The target is a DUF4402 domain-containing protein from Pseudomonadota.

Target sequence: MKSVVVALIALFTLHLAYNASSATTADISTHNSDQFYDINMEILVSGEITSKPRIILKVGGSGSIELSSDEDNYLIAVQTGSPQIESGEVLVPTSFDFTYETQGEAGKINTRMNLPLGQTVYLGSKTNMDGDVQLNASINVIAEAPKW

Starting antibody Fv, with heavy and light chains each numbered sequentially: VH: DVQLQESGPSLVKPSQTLSLTCSVTGDSITSGWWSWIRKFPGNRLEYMGYVFNDGGTYYNPSLKSRISITRDTSKNQYYLDLNSVTTEDTATYYCANYFDGYWGQGTLVTVSA VL: DIVLTQSPATLSVTPGNSVSLSCRASQSIDKFLHWYQQKSHESPRLLIKYASWKESGIPSRFRGRGRGTRFRLSINSVETEDFGMYFCQQSVDYSPTFGGGTKLEIK

Here is the predicted structure of the unmutated complex.
């Protein structure tokens, strides 16, 4: 059964004209806490995407979401740092604490890494008896939070 | 199942270095973050610091001049060194996983002449 | 530092009654608040993480709620095995701190 439960930012797509991936290094480093991270995640079970949760956080902020369906429950906590520049590339320090209960099995994936903008990155996986659970994420900077 | 076990001396003299080992089984210490926490007499808990999955560390600012947390991934162990101890460092010391609820049994360390 | 204030310091209850323990943060920690139980001569046991996510194997009588600066742990129909210390802990900025604890004791 595919999970269709998503965080309550679903109305966001109509209101945010967005300017994702367009922020320059100077724009990011000079922001006055008005910029946000747009974090898009993928949860895969046995190689198939079963959920695509999304969270929007203030730069340097932290947040969590819970996703529920008939037999699948997920908790994702995300913490972010300020953008950093390494060899001309913008990287965002992030940490993920992913806890799941799916198909009667429970597991966790937790990690810290520096994410490049605009690229989907493998965060980790856990092997279960009935297949692997995997988490991927991408992060972009946007200029405005959705009004809500 | 993840298990953590503290080991080291139970008595340390003032001004010496307190050194403890945490041995981890059931998970790799390169997977997740691994902490040292202590409980003082009177039930006050203090988060001392932790090592990240990439080997970086966080130290509680109140301890940062005296604390060092290191690891040996080949032994699946991580370590606490606390320099220049005083009797106020007498506590039960725990190792723990930062994200999960897995803690060691704790080891009482008394700092006394 | 983010200070967590737990109240009451001691809570005396007859088994079968329900209780609610309070934890207040000195500034917003969103949902980055965790609850631990520590019985005599045992290590702390994680009950609830991120304010409301109950860990596997934790009885249904435990429930957590809150966001921002105010958090509560409820225990419905307290059982004799529930007596002990309860601590809250925050993790919102990588600099974890603990509350001072609430002792749950038999009345």
């Amino acid at each position: 059964m595919k999970s269709v439960v998503v965080a309550l930012i679903a109305l966001f797509t109509l209101h945010l004209a967005y300017n994702a991936s367009s922020a320059t290094t100077a724009d990011i480093s000079t922001h006055n806490s008005d910029q946000f991270y747009d974090i898009n995640m993928e949860i895969l079970v046995s190689g198939e995407i079963t959920s695509k949760p999304r969270i929007i956080l203030k730069v340097g902020g932290s947040g969590s979401i819970e996703l529920s369906s008939d037999e699948d429950n997920y908790l994702i906590a995300v913490q972010t740092g300020s953008p950093q520049i390494e060899s001309g590339e913008v990287l965002v320090p992030t940490s993920f604490d992913f806890t799941y209960e799916t198909q009667g099995e429970a597991g966790k994936i937790n990690t810290r890494m520096n994410l490049p903008l605009g690229q989907t990155v493998y965060l980790g996986s856990k092997t279960n008896m009935d297949g692997d659970v995997q988490l991927n994420a991408s992060i972009n900077v946007i200029a405005e939070a959705p009004k809500w | 199942d993840v298990q953590l076990q503290e080991s080291g001396p139970s008595l340390v003299k003032p001004s010496q270095t307190l050194s403890l080992t945490c041995s981890v089984t059931g998970d790799s210490i390169t997977s997740g973050w691994w902490s040292w926490i202590r409980k003082f007499p009177g039930n006050r808990l203090e988060y001392m610091g932790y090592v990240f999955n990439d080997g970086g560390t966080y130290y509680n600012p109140s301890l940062k001049s005296r604390i060092s947390i290191t690891r040996d991934t080949s032994k699946n162990q991580y370590y606490l060194d606390l320099n220049s101890v005083t009797t106020e460092d007498t506590a039960t010391y725990y190792c723990a996983n930062y994200f999960d609820g897995y803690w060691g049994q704790g080891t009482l360390v008394t700092v006394s002449a | 530092d983010i200070v967590l204030t737990q109240s009451p310091a001691t809570l005396s209850v007859t088994p079968g009654n329900s209780v609610s323990l309070s934890c207040r943060a000195s500034q917003s920690i969103d949902k980055f608040l965790h609850w631990y139980q520590q019985k005599s001569h045992e290590s702390p046991r994680l009950l609830i993480k991120y304010a409301s996510w109950k860990e596997s194997g934790i009885p249904s009588r435990f429930r957590g709620r809150g966001r921002g600066t105010r958090f509560r742990l409820s225990i419905n129909s307290v059982e004799t095995e529930d007596f002990g210390m309860y601590f809250c802990q925050q993790s919102v900025d990588y600099s974890p701190t603990f509350g001072g604890g609430t002792k749950l004791e038999i009345k």

All structures and binding outcomes here are computed predictions, not measurements.

The first step is light Val92Ile in CDR-L3, which the model says likely has no effect on binding. Valine hydrogen-bonds through its backbone to target Ser62 and Gln79, whereas the slightly larger isoleucine rests against Ser62 without those bonds. The exchange appears to be even, and the starting design remains the current lead.

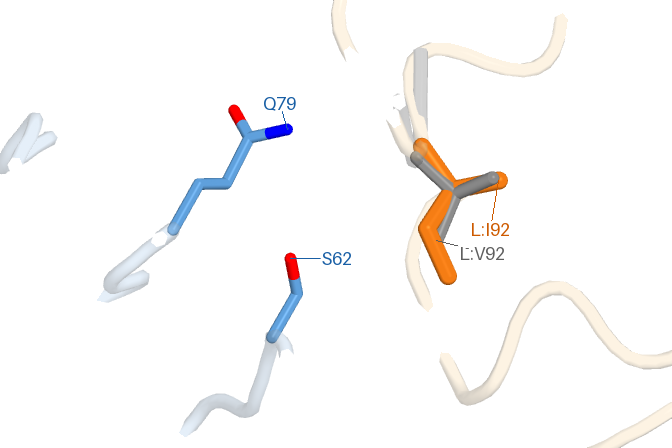
Light Val92Ile beside target Ser62 and Gln79, with the old side chain gray, the new one orange and target residues blue. Dashes in these pictures mark polar contacts in a single prediction; the description keeps to bonds found in a majority of the models.

With light Tyr94Phe, also in CDR-L3, the binder is predicted to perform like the current lead. Tyrosine lies against target Gln79 and hydrogen-bonds to Ser95. Phenylalanine keeps the Gln79 contact but has no hydroxyl and loses the bond, which seems to be worth little in this setting. Tyrosine stays.

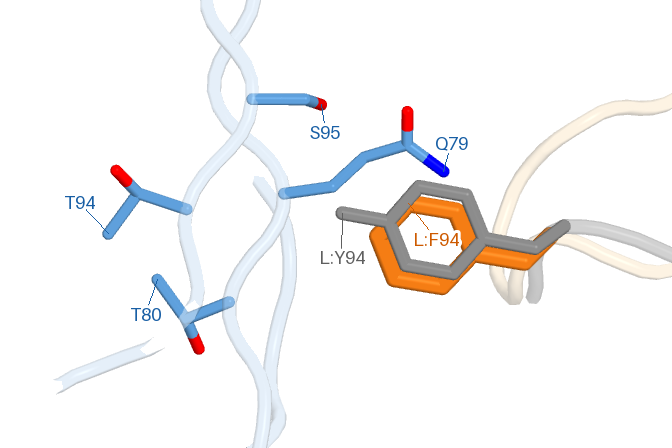
Light Tyr94Phe with target Gln79, Thr94 and Ser95.

Light Tyr94Asn leaves predicted binding flat against the current lead. The small amide gives up the ring contact with target Gln79 and the bond to Ser95, and hydrogen-bonds to Gln79 instead. Nearby, the light Asp93 backbone gains a bond to Gln79, while the light Val92 backbone loses its bond to target Ser62. These changes seem to cancel, and the edit is not kept.

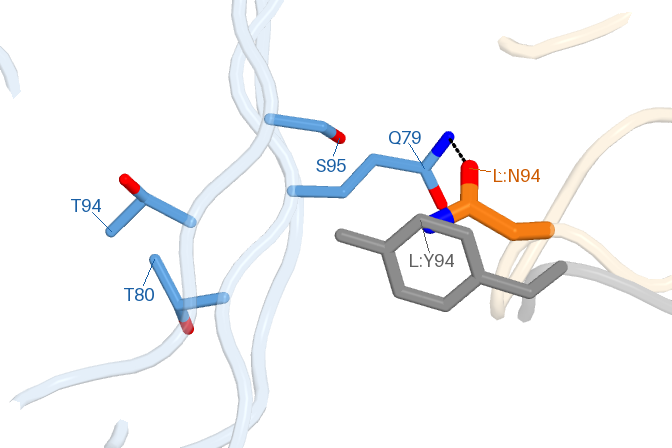
Light Tyr94Asn with target Gln79, Thr94 and Ser95.

According to the model, light Trp53Asn in CDR-L2 likely diminishes binding sharply. The tryptophan covers a broad patch of the target's strands, made up of Glu66, Asn73, Tyr74, Leu75, Thr99 and Glu101. With asparagine, the model cannot place the antibody reliably, so there are no new contacts to describe. A short amide is probably unable to replace the large, flat indole.

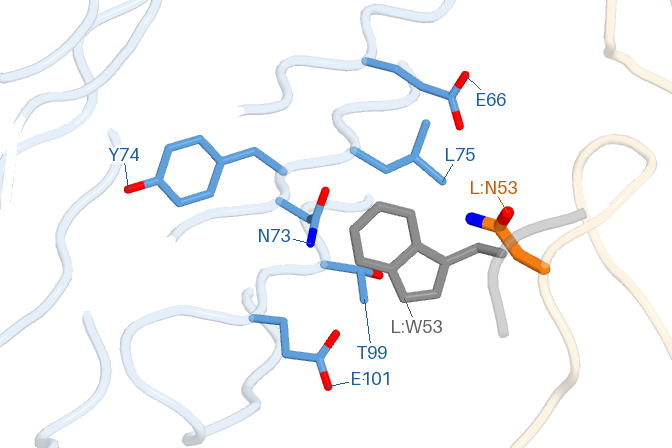
Light Trp53Asn and the target patch around Glu66, Tyr74, Leu75 and Glu101.

With light Trp53Ser, the binder is predicted to underperform the current lead by a wide margin. Serine is smaller still, and again no dependable bound arrangement emerges. Both small polar replacements remove the ring's broad coverage, which suggests that this coverage anchors the complex. Tryptophan stays.

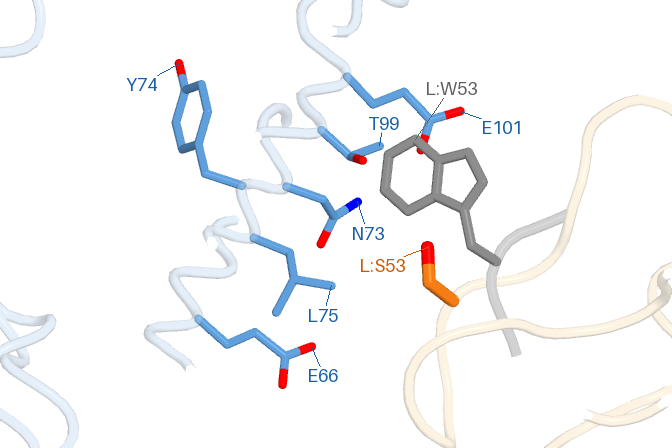
Light Trp53Ser and the target patch around Glu66, Tyr74, Leu75 and Glu101.

For heavy Phe99His in CDR-H3, predicted binding is level with the current lead. Histidine sits against target Asp97 and Asn110, just as phenylalanine does. Its more polar ring adds no hydrogen bond to these polar neighbors, which may be why little changes. The edit is set aside.

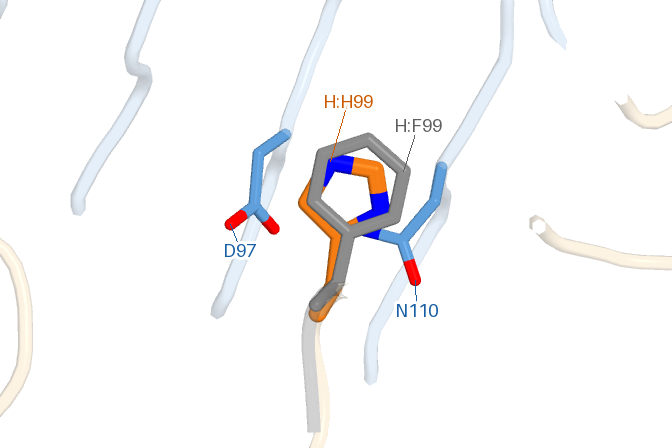
Heavy Phe99His with target Asp97 and Asn110.

The model indicates that heavy Phe52Tyr in CDR-H2 likely weakens binding. Both rings lie against target Arg112, and after the edit light Tyr94 touches that arginine too. The contacts do not explain the decline, although the added hydroxyl may be paying to shed water without finding a partner. Phenylalanine stays.

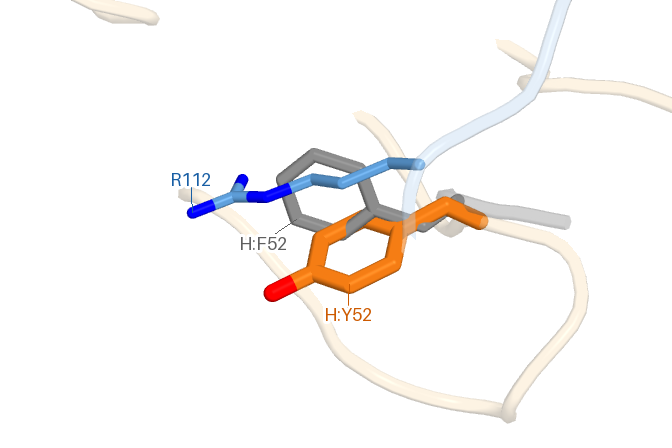
Heavy Phe52Tyr with target Arg112.

With heavy Phe99Ile, the binder is predicted to outperform the current lead. The ring's contact with target Asp97 and Asn110 gives way to an isoleucine that only grazes Asp97 and Lys108. Elsewhere, heavy Trp33 gains contact with target Asn110 and Thr111, and heavy Asp27 forms a salt bridge with target Lys126. The light chain loses the salt bridge from its Lys49 to target Asp97 and the backbone bond from its Val92 to target Ser62.

Since histidine makes no difference at this position, the benefit may come from removing a ring and letting CDR-H1 settle against the target. This design becomes the current lead.

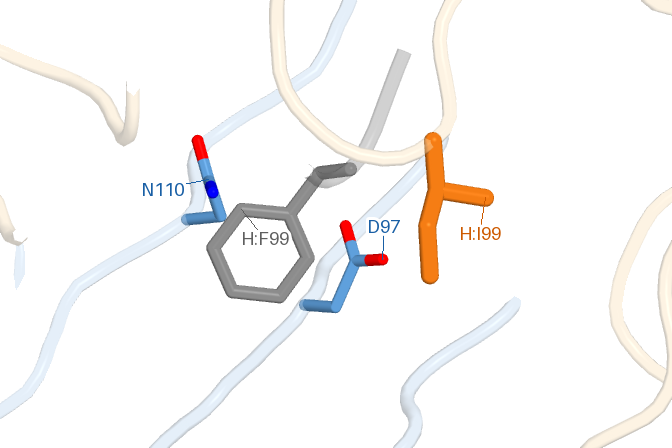
Heavy Phe99Ile with target Asp97 and Asn110.

Light Tyr94Asn, now made alongside heavy Ile99, sends predicted binding up against the current lead. Here tyrosine touches target Gln79 and Ser95 and hydrogen-bonds to Ser95. Asparagine bonds to both and adds a backbone bond to Gln79, although heavy Asn53 loses its bond to target Thr111.

The same edit is neutral in the starting design, where asparagine makes no bond to Ser95. Heavy Ile99 may therefore seat the antibody so that the amide, which both donates and accepts hydrogen bonds, reaches both partners. The current lead now carries both edits.

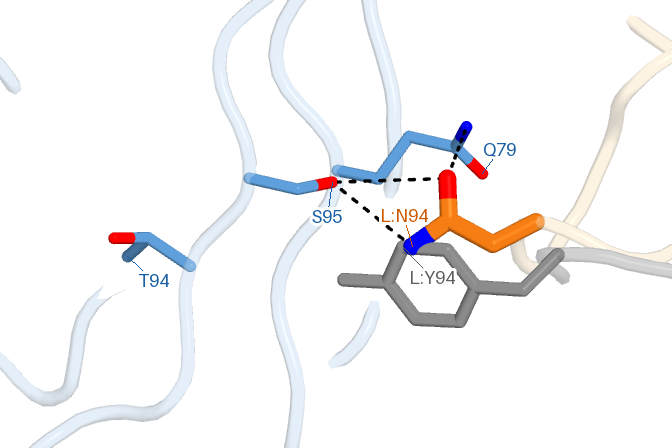
Light Tyr94Asn in the heavy Ile99 background, with target Gln79, Thr94 and Ser95.

By the model's account, heavy Gly56Leu in CDR-H2 likely reduces binding greatly. Glycine only brushes target Arg112, whereas leucine meets target Gly81 in a repositioned complex. Light Lys49 regains its salt bridge with target Asp97, but heavy Asp27 and Ser31 lose target Lys126, and heavy Trp33 leaves target Asn110. The loop may need glycine's small size or backbone freedom, and glycine stays.

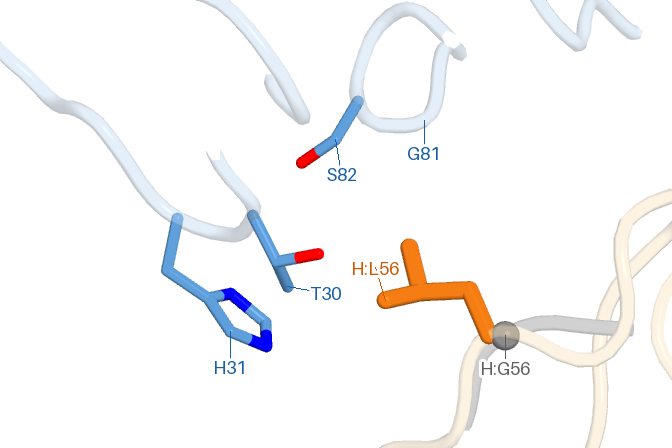
Heavy Gly56Leu with target Gly81 and Ser82, the old binder superimposed on the new pose.

With light Asn94Ser, the binder is expected to fall short of the current lead. Serine still hydrogen-bonds to target Gln79, but the bond to Ser95 disappears, as do the backbone bonds from light positions 93 and 94 to Gln79. The shorter side chain probably cannot span both partners, so asparagine is retained.

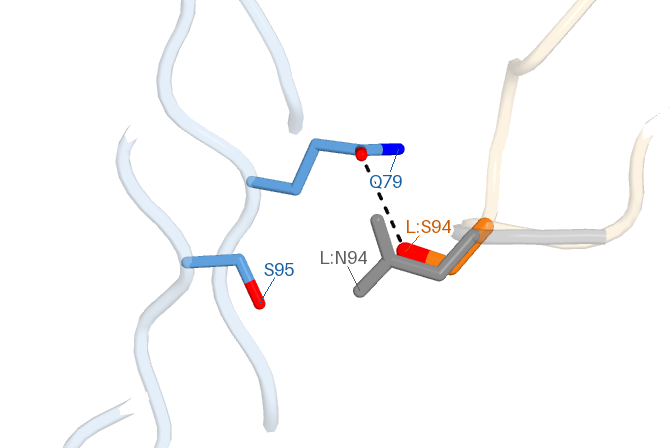
Light Asn94Ser with target Gln79 and Ser95.

Heavy Tyr98Phe in CDR-H3 brings predicted binding down against the current lead. Either residue bonds to target Lys108 through its backbone. Heavy Asn53 regains its bond to target Thr111, and the heavy Ile99 backbone gains one to Lys108. However, heavy Trp33 loses contact with target Arg112, and light Asn94 loses its backbone bond to target Gln79. The hydroxyl may help position the surrounding loops, and tyrosine stays.

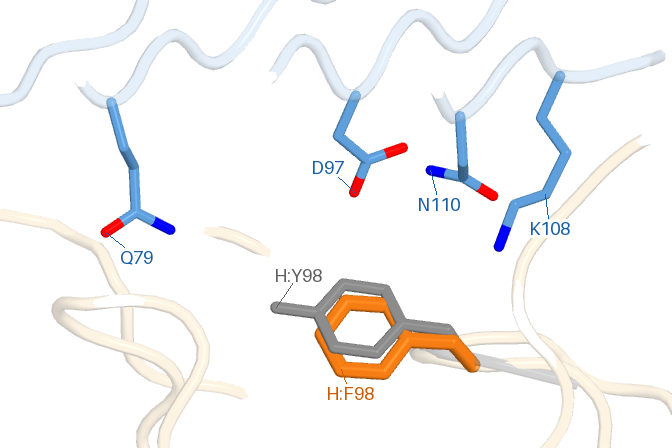
Heavy Tyr98Phe with target Gln79, Asp97, Lys108 and Asn110.

The model suggests that light Phe32Ile in CDR-L1 likely diminishes binding. Phenylalanine spreads over target Ser62, Gly63, Ala77 and Gln79, while isoleucine reaches only Gln79. The heavy Ile99 backbone gains a bond to target Lys108, but light Lys31 loses its salt bridge with target Glu66, light Trp53 leaves target Glu101, and light Asn94 loses its backbone bond to Gln79. A flat ring seems to suit this patch of mostly small residues better than a branched chain, and the edit is dropped.

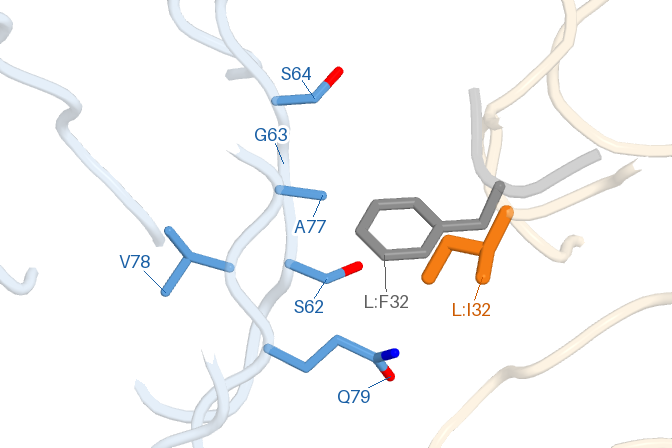
Light Phe32Ile with target Ser62, Gly63, Ala77 and Gln79.

With heavy Asp54Pro in CDR-H2, the binder is predicted to trail the current lead badly. Aspartate forms a salt bridge with target Arg112, whereas proline lies against target Glu86 as the antibody changes position. Heavy Trp33 leaves target Asn110 and meets Gln79, Pro93 and Thr94, and heavy Asp27 and Ser31 lose target Lys126. Proline both removes the charge and constrains the backbone, so either could be responsible. Aspartate stays.

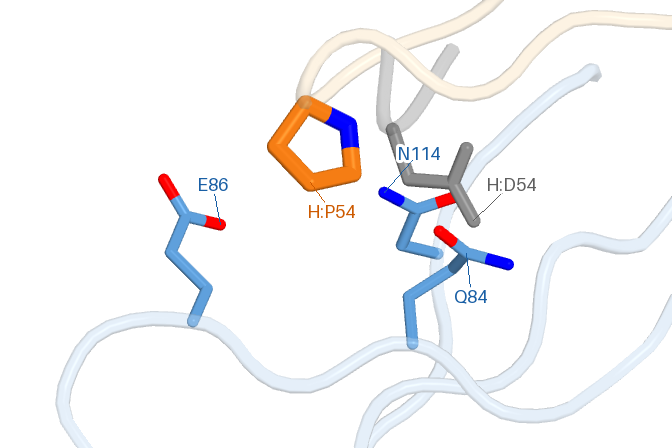
Heavy Asp54Pro with target Gln84, Glu86 and Asn114, the old binder superimposed on the new pose.

For heavy Ser31Lys in CDR-H1, predicted binding is lower than for the current lead. Serine hydrogen-bonds to target Lys126, while lysine finds no stable partner and the antibody shifts. Heavy Asp27 loses its salt bridge with Lys126, heavy Trp33 trades target Asn110 and Thr111 for Pro93 and Thr94, and heavy Asp54 ends up near the like-charged target Glu86. Repulsion between the two lysines plausibly drives the move. Serine stays.

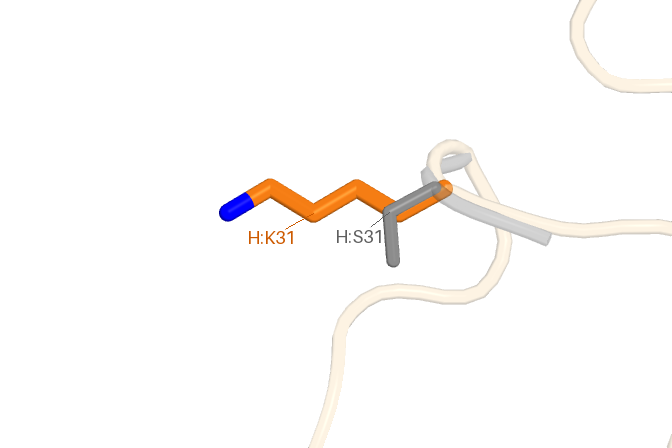
Heavy Ser31Lys, with the old binder superimposed on the new pose and no target residue near enough to draw.

From what the model says, light Ser56Gln in CDR-L2 likely makes no difference to binding. Serine skims target Glu101 and Ala106, and the longer glutamine adds only a similarly faint contact with Gly104. The position seems too peripheral for this edit to matter, and the current lead is unchanged.

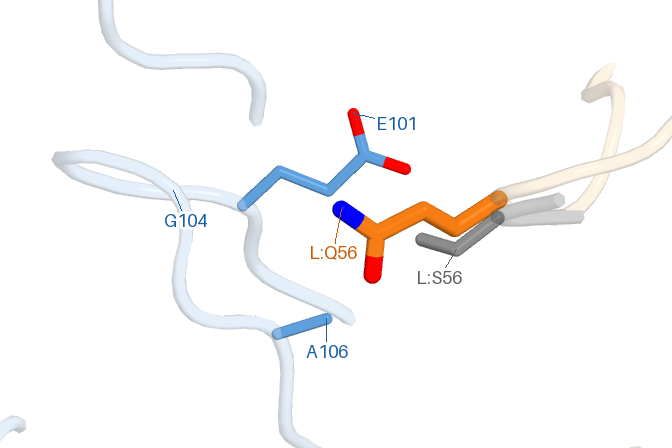
Light Ser56Gln with target Glu101, Gly104 and Ala106.

The best design overall carries heavy Phe99Ile and light Tyr94Asn. It is predicted to bind far better than the starting antibody, and its interface is modelled with confidence.

Final sequence: VH: DVQLQESGPSLVKPSQTLSLTCSVTGDSITSGWWSWIRKFPGNRLEYMGYVFNDGGTYYNPSLKSRISITRDTSKNQYYLDLNSVTTEDTATYYCANYIDGYWGQGTLVTVSA VL: DIVLTQSPATLSVTPGNSVSLSCRASQSIDKFLHWYQQKSHESPRLLIKYASWKESGIPSRFRGRGRGTRFRLSINSVETEDFGMYFCQQSVDNSPTFGGGTKLEIK

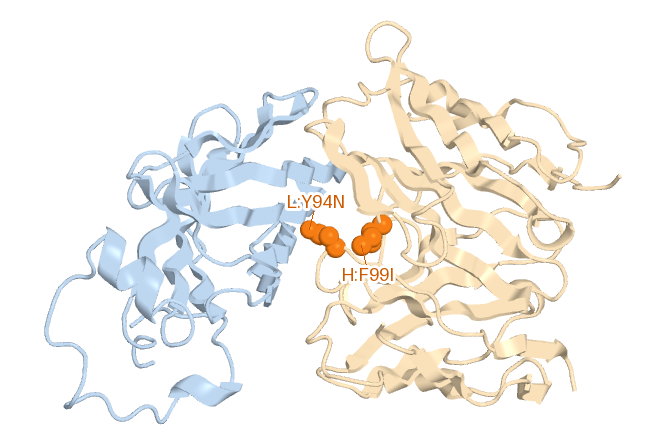
The whole final complex, with the target pale blue, the binder pale orange, and heavy Ile99 and light Asn94 as orange spheres.

The predictions favor broad aromatic coverage of the target's strands by the light chain. Light Trp53 spans the patch around target Leu75, and light Phe32 covers the one around target Gly63 and Ala77. Light Tyr50, left untested, adds contact with both Leu75 and Ala77 and bonds to target Asp97. At light 94, an amide that bridges target Gln79 and Ser95 is preferred, with the advantage appearing once heavy 99 is isoleucine rather than phenylalanine.

On the heavy chain, the predictions favor matching the target's positive charges. Heavy Asp54 pairs with target Arg112, which also contacts heavy Phe52 and Trp33, while heavy Asp27 and the small, polar Ser31 engage target Lys126. Heavy 98 does better as tyrosine than as phenylalanine, and heavy 56 better as glycine than as leucine.

The edits to avoid most are small polar residues at light 53, leucine at heavy 56 and proline at heavy 54. Lysine at heavy 31, tyrosine at heavy 52, isoleucine at light 32 and serine at light 94 also lower predicted binding, whereas light 56 and 92 tolerate the edits tried without gaining from them.